The target was a PilZ domain-containing protein from Subtercola, and the sequence used may represent just one domain of it. The site lay across several strands and their neighboring loops, where charged side chains mixed with small polar and hydrophobic ones. The binder was a nanobody of 121 residues.

Target sequence: MLARRTSAPPSSLRPMPPPAPTSNPDAEPAYAVPLRVDRGAAPVYRIINVGHEPLDGLTFSLIGSGVMQTGSPRRLDVGGTLDVIIRGEDLARRSVLVVRWFRPSGDEYLWRVSF

Starting nanobody: QVQLQESGGGLEQPGGSLRLSCATSGVIGNFRSLGWYRQAPGKQRELVATFLGETTPVYADFVEGRFTISRDNAKNTVYLQMNGLRPEDTAVYYCHASISRGGSYDSDEYWGQGTQVTVSS

The predicted pose of the binder on its target:
């Protein structure tokens, strides 16, 4: 059974960051996933940075079945978009997309995205 | 090259309404996103609402159903209907488009010059 994604990032999707402090819940707001995914034009999955800051080292990994075009890590500026092409049978049931990025602070984040 | 021209900003009372318009120049078919951001004095630019790929819009949580994004494809224009305005909605509102440069990972970002919305008590 594959994980389901919501449009609002749940705290359970926060990546496993390095031990360095990334936030203090009492001192600042929890970090929300700054990405949105449009699935309406499969096999093209469109992604936008809707956050307040650029994201570095943006990479994608496909877990499970299917084939994904591999790209180099890249910077995605605020409002920037990209398309990921992913082909396969029953991706929603069989696969999960993992998105990795770094904030300008250098903190690393992972986000598990269901199809 | 895409040009974006906002209009419709102004001064309103709390609870009032404004409709923003953004005319886009001559671009056909390559918008990955088209929508609205805002920036209040001393704050970071933030999403308000945008179309992403399909016609189903994405809204920021603070919108709380008060604003509606729409578009008229024949006129290459995107709109933001703003109802229930609050003083915290005071900001410069920017039209934004992201357009494919031909590759999956390549896009160009375009921003309008902005239109001021002021909601005063």
């Amino acid at each position: 059974m594959l994980a389901r994604r919501t449009s609002a990032p749940p705290s359970s999707l926060r990546p496993m960051p390095p031990p360095a402090p990334t936030s203090n819940p009492d001192a600042e707001p929890a970090y929300a996933v700054p990405l949105r995914v449009d699935r309406g034009a499969a096999p093209v999955y469109r992604i936008i940075n809707v956050g307040h800051e650029p994201l570095d080292g943006l990479t994608f990994s496909l877990i499970g079945s299917g084939v994904m075009q591999t790209g180099s890590p890249r910077r995605l500026d605020v409002g920037g978009t990209l398309d990921v092409i992913i082909r396969g049978e029953d991706l929603a049931r069989r696969s999960v997309l993992v998105v990795r990025w770094f904030r300008p602070s250098g903190d690393e984040y992972l986000w598990r995205v269901s199809f | 090259q895409v040009q974006l021209q906002e209009s419709g900003g102004g001064l309103e009372q709390p609870g009032g309404s404004l409709r923003l318009s953004c005319a886009t120049s001559g671009v056909i078919g390559n918008f990955r996103s088209l929508g609205w951001y805002r920036q209040a004095p001393g704050k970071q630019r933030e999403l308000v609402a945008t179309f992403l790929g399909e016609t189903t819009p994405v809204y920021a949580d603070f919108v709380e159903g008060r604003f509606t994004i729409s578009r008229d494809n024949a006129k290459n224009t995107v709109y933001l209907q703003m109802n229930g305005l609050r003083p915290e909605d005071t900001a410069v509102y920017y039209c934004h488009a992201s357009i494919s440069r031909g590759g999956s990972y390549d896009s160009d970002e375009y921003w309008g010059q902005g239109t001021q919305v002021t909601v005063s008590s």

All structures and binding changes described here were computed, and none was checked by experiment. Residues are numbered sequentially along each chain, without an antibody numbering scheme.

In the starting model, the nanobody's CDR1 and CDR3 loops met the target strand running from G79 to D83. CDR2 lay against the target's R36, D38, R46 and I48, while the framework touched its V50 and H52. Each variant was made from the best design so far, called the template, and compared with it. Mutations always refer to the nanobody.

The first variant, S104→W in CDR3, was predicted to bind more weakly. Serine had rested against the target's D83, with a hydrogen bond joining their backbones. Tryptophan lost that pairing and lay against the target's T70 and G71 instead. The pose shifted, and the nanobody's Q44, S107 and E109 lost their contacts, suggesting that the large ring could not fit without displacing the binder.

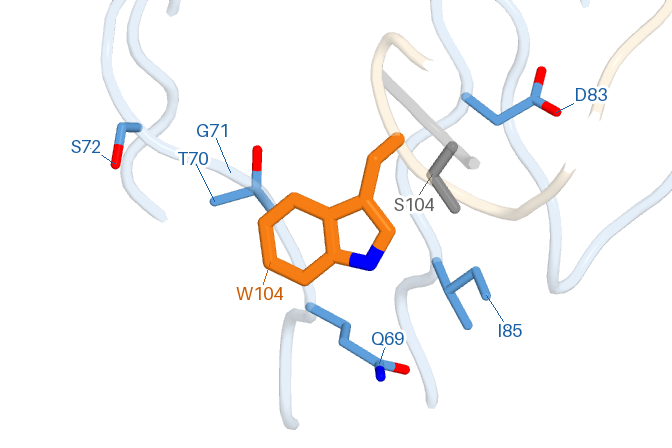
S104→W near the target's Q69, T70, G71 and D83, with the old side chain in gray, the new one in orange and target residues in blue. In every panel, a dashed line is a polar contact in that particular model; the discussion ignores those that don't recur across predictions.

With E109→Y, also in CDR3, predicted affinity was much lower. Glutamate had packed against the target's G80, whereas the tyrosine variant could not be placed reliably on the target. A rigid ring may fit poorly so close to the strand's backbone, but an uncertain model cannot establish the cause.

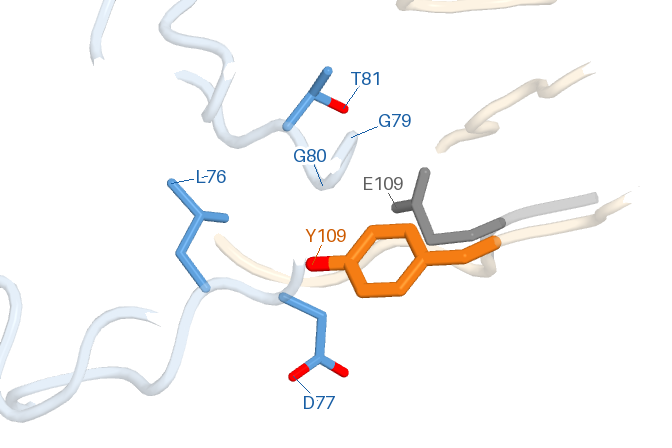
E109→Y with the target's G79, G80 and T81.

R32→Y in CDR1 was predicted to bind far more weakly. Arginine had formed a salt bridge with the target's D83, hydrogen bonded to the backbone of T81 and packed against R46, T81 and L82. The variant had no dependable pose. Tyrosine cannot make a salt bridge, and that loss probably outweighed any relief of the repulsion from the target's positively charged R46.

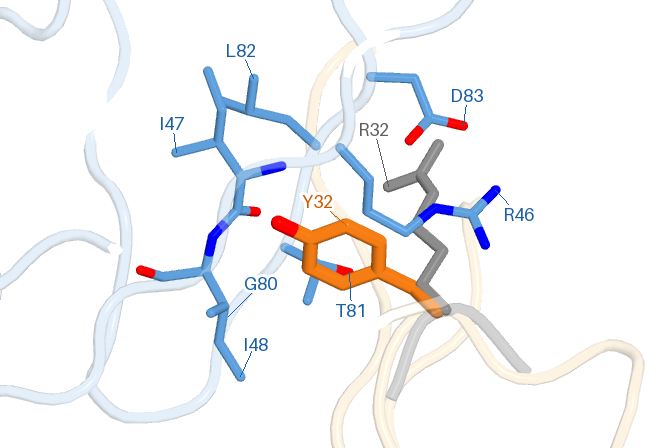
R32→Y, overlaid on the template's pose, with the target's R46, T81, L82 and D83.

G53→P in CDR2 also lowered predicted affinity sharply. Glycine had only grazed the target's D38 and R46, and with proline the binding mode became uncertain. Glycine allows backbone angles that other residues disfavor, so its role may have been to shape the loop.

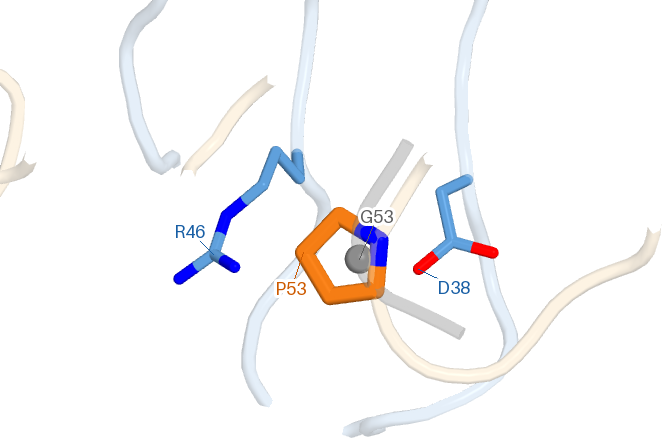
G53→P, superimposed on the template's pose, near the target's D38 and R46.

The S104→L variant was predicted to bind more tightly. Leucine kept the backbone hydrogen bond and packing with the target's D83, and also reached Q69 and I85. Unlike tryptophan, it apparently had a suitable size and shape to cover the hydrophobic I85 while leaving the backbones paired. This variant became the template.

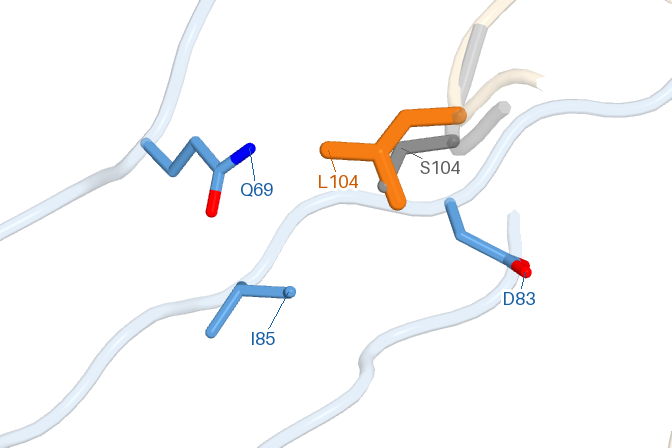
S104→L with the target's Q69, D83 and I85.

Next door, Y105→D gave much lower predicted affinity. Tyrosine had hydrogen bonded to the target's backbone at Q69, T70 and G71, packed against T70, G71, R74 and L82, and bonded to R74 through its own backbone. Aspartate gained a salt bridge with R74 but touched only that residue, and the nanobody's H96 lost its hydrogen bond to the target's G79. Charge pairing seemed a poor substitute for the ring's broad fit.

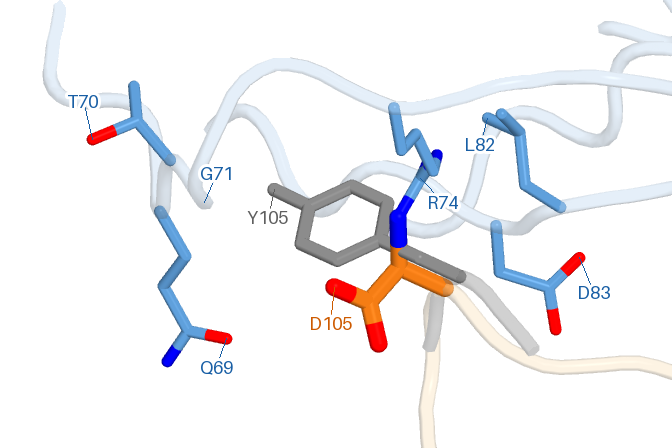
Y105→D with the target's Q69, T70, G71, R74 and L82.

D106→W, further along CDR3, was predicted to bind much more weakly. Aspartate had been only in light contact with the target's R74, and no convincing complex emerged with tryptophan. So small a contact does not explain the loss, though a change in loop shape might.

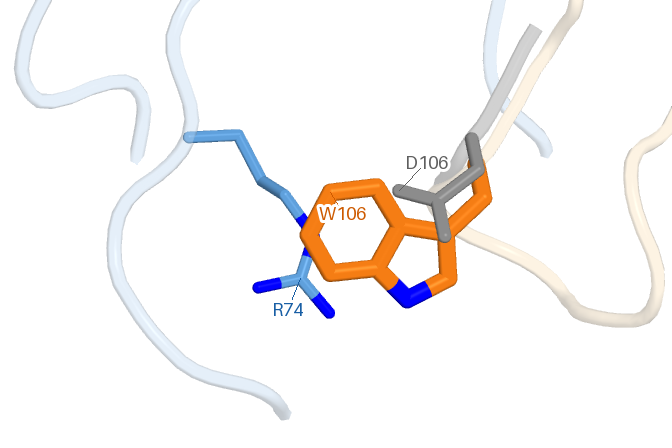
D106→W beside the target's R74.

For S98→A in CDR3, predicted affinity fell steeply. Serine had packed against the target's T81 and hydrogen bonded to both its backbone and its side chain. The alanine variant's position on the target was unresolved. Because alanine is essentially serine without the hydroxyl, the result pointed to that group as an important anchor.

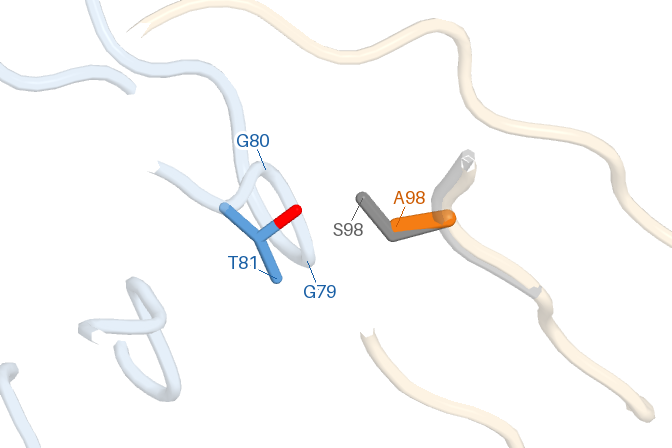
S98→A, laid onto the template's pose, with the target's G79, G80 and T81.

The D106→G variant was predicted to bind more weakly. Where aspartate had brushed the target's R74, glycine brushed R74, T81 and L82, making no firm contact. Both substitutions here removed a negative charge near R74, so aspartate may have offered a loose electrostatic attraction or helped to organize CDR3.

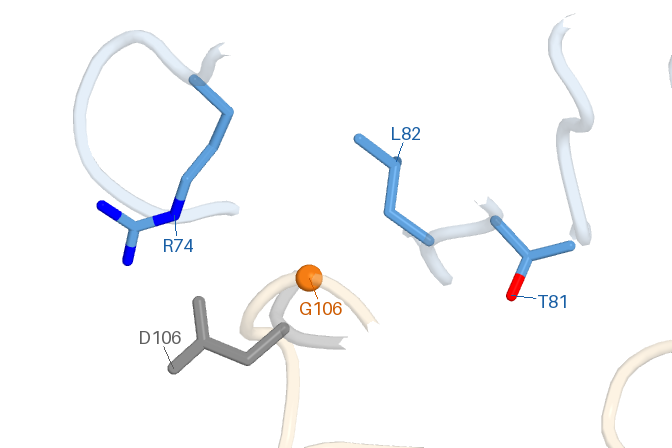
D106→G with the target's R74, T81 and L82.

Back in CDR1, S33→F left predicted affinity far lower. Serine had sat just within reach of the target's I48 and T81, and the variant yielded no trustworthy pose. The gap there was perhaps too narrow for a ring, a reminder that a lightly touching residue need not have room to grow.

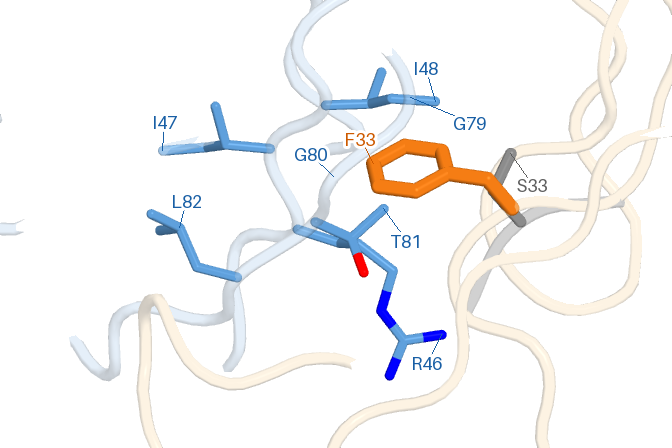
S33→F, overlaid on the template's pose, with the target's R46, I48 and T81.

G53→V was predicted to bind far more weakly. Glycine lay at the edge of the target's R46 in this template, and with valine the nanobody could not be positioned with confidence. Valine, like proline, adds bulk and restricts the backbone, consistent with CDR2 needing glycine's small size or flexibility.

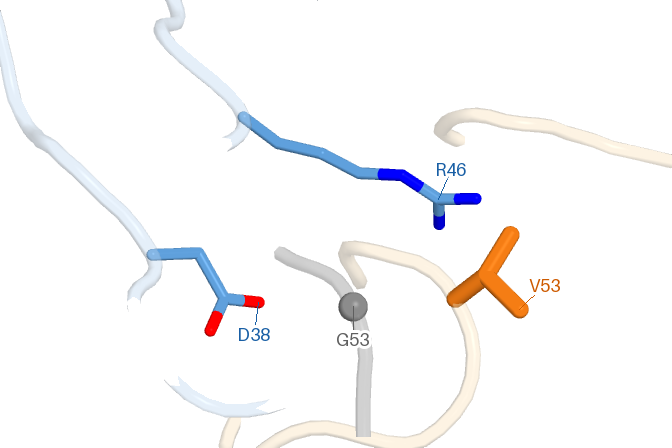
G53→V near the target's D38 and R46.

With F31→M in CDR1, predicted affinity was higher. Phenylalanine and methionine alike made only marginal contact with the target's R46. The difference appeared at the neighboring nanobody residue R32, which gained a hydrogen bond to the side chain of the target's T81. The more flexible methionine may have let CDR1 settle into a better position. The mutation joined L104 in the template.

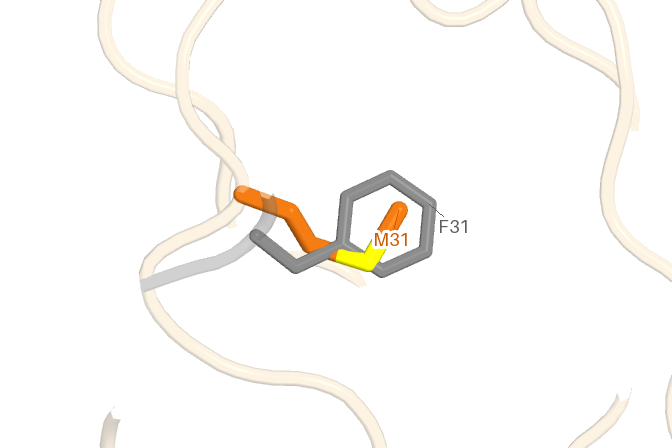
F31→M, with no target residue close enough to be drawn.

R32→Q was predicted to bind much more weakly. Arginine had by now bonded to the backbone and side chain of the target's T81, alongside its salt bridge with D83. Glutamine left the complex poorly defined. It can donate hydrogen bonds, but like tyrosine it is neutral, strengthening the inference that arginine's charge and reach mattered.

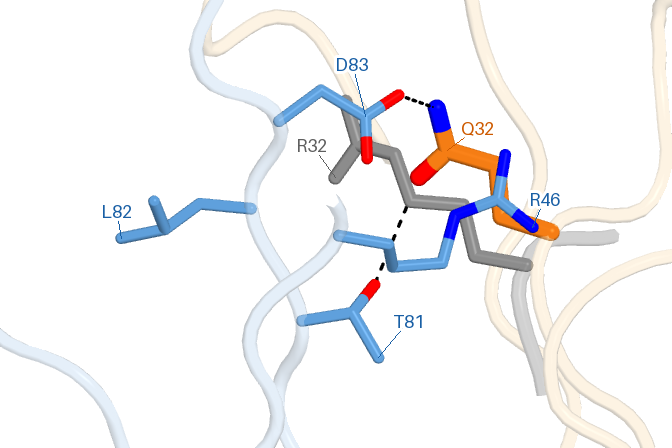
R32→Q with the target's R46, T81, L82 and D83.

For S33→T, predicted affinity was again far lower. Serine's contact with the target's I48 and T81 had been slight, yet the threonine variant had no reliable pose. Threonine keeps the hydroxyl and adds only a methyl group. Taken with phenylalanine, it suggested very little spare room, although the contacts alone did not show why.

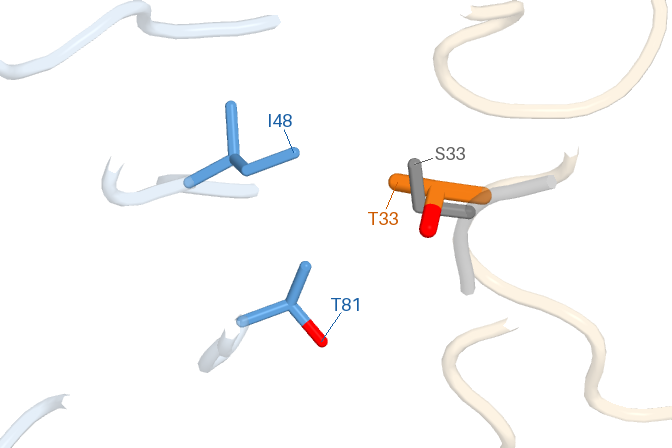
S33→T with the target's I48 and T81.

L52→I in CDR2 was predicted to bind more weakly. Leucine had packed against the target's D38, R46 and I48. Isoleucine kept D38 and I48 but lost R46, and a new contact between the nanobody's Y37 and the target's V78 evidently did not compensate. These side chains are isomers, so the position of the branch probably decided which could reach R46.

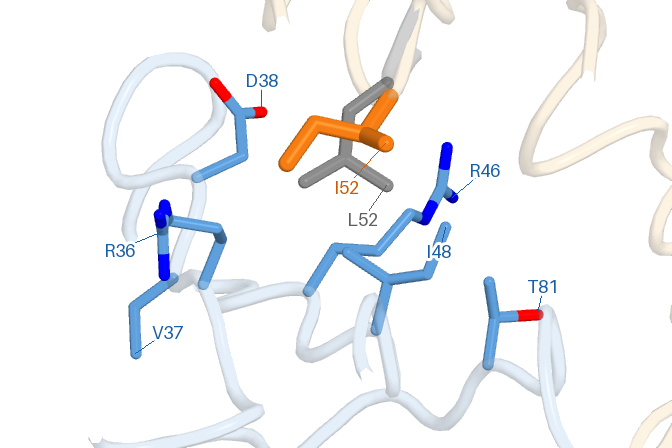
L52→I with the target's D38, R46 and I48.

At V58→P, also in CDR2, predicted affinity dropped greatly. Valine had leaned against the target's R36, while the proline variant gave no credible binding arrangement. Proline lacks a backbone amide hydrogen and constrains the chain, so it may have distorted this stretch of the nanobody.

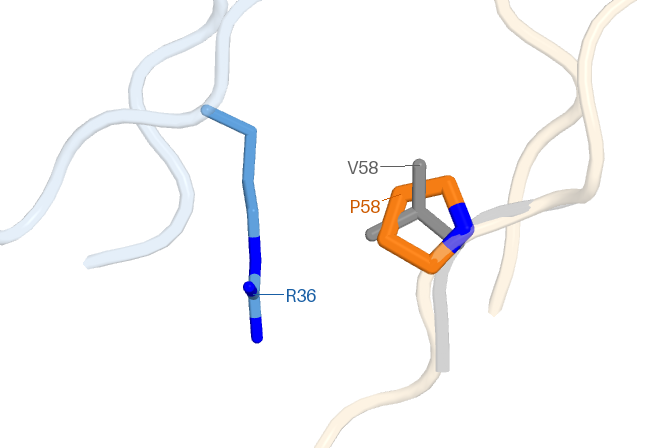
V58→P beside the target's R36.

Y105→H was predicted to bind more weakly. Histidine kept tyrosine's packing against the target's G71 and R74, but lost L82 and the hydrogen bonds to Q69 and R74. The nanobody's L104 gained contact with the target's Q69, while R32 lost its bond to the side chain of T81. The penalty was smaller than with aspartate, suggesting that a ring helped but that tyrosine's length and hydroxyl completed the fit.

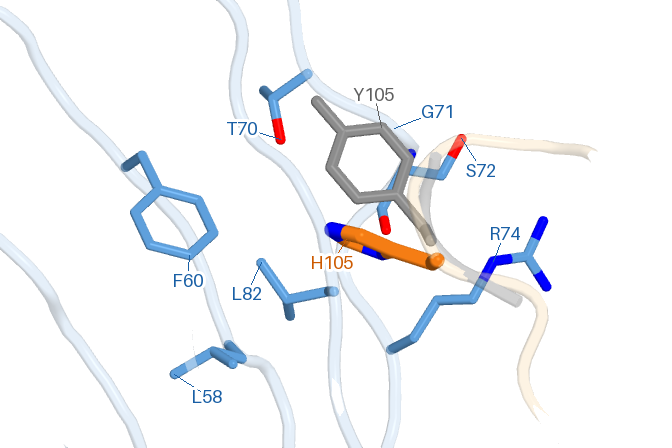
Y105→H with the target's G71, R74 and L82.

The best design overall carried S104→L and F31→M. It was predicted to bind much more tightly than the starting nanobody, with moderate confidence in the modelled interface.

Final nanobody: QVQLQESGGGLEQPGGSLRLSCATSGVIGNMRSLGWYRQAPGKQRELVATFLGETTPVYADFVEGRFTISRDNAKNTVYLQMNGLRPEDTAVYYCHASISRGGLYDSDEYWGQGTQVTVSS

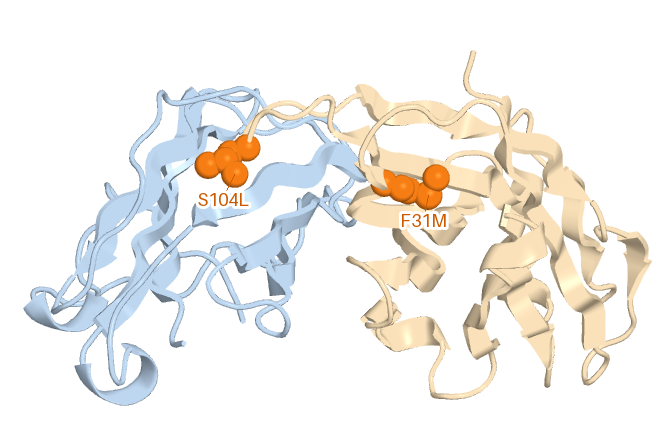
The final complex, with the target in pale blue, the nanobody in pale orange and the side chains that differ from the start as orange spheres.

For this target, the predictions favored a binder anchored along the strand from G79 to D83. That meant arginine at nanobody position 32 to engage the target's T81 and D83, and the serine hydroxyl at 98 to bond with T81. Leucine at 104 covered the target's I85 while preserving backbone pairing with D83, and tyrosine at 105 spanned its Q69, G71, R74 and L82. Leucine at 52 suited the target's D38, R46 and I48, with valine at 58 against R36. The nanobody's H96 and S107 also bonded to the anchoring strand, though neither was varied.

Around these contacts, the models preferred methionine to phenylalanine at nanobody position 31 and favored keeping S33, G53, D106 and E109. They argued against extra bulk at 33 and 53, large rings at 104, 106 and 109, proline at 53 or 58, a neutral residue at 32, and trading the broad contacts of Y105 for a salt bridge.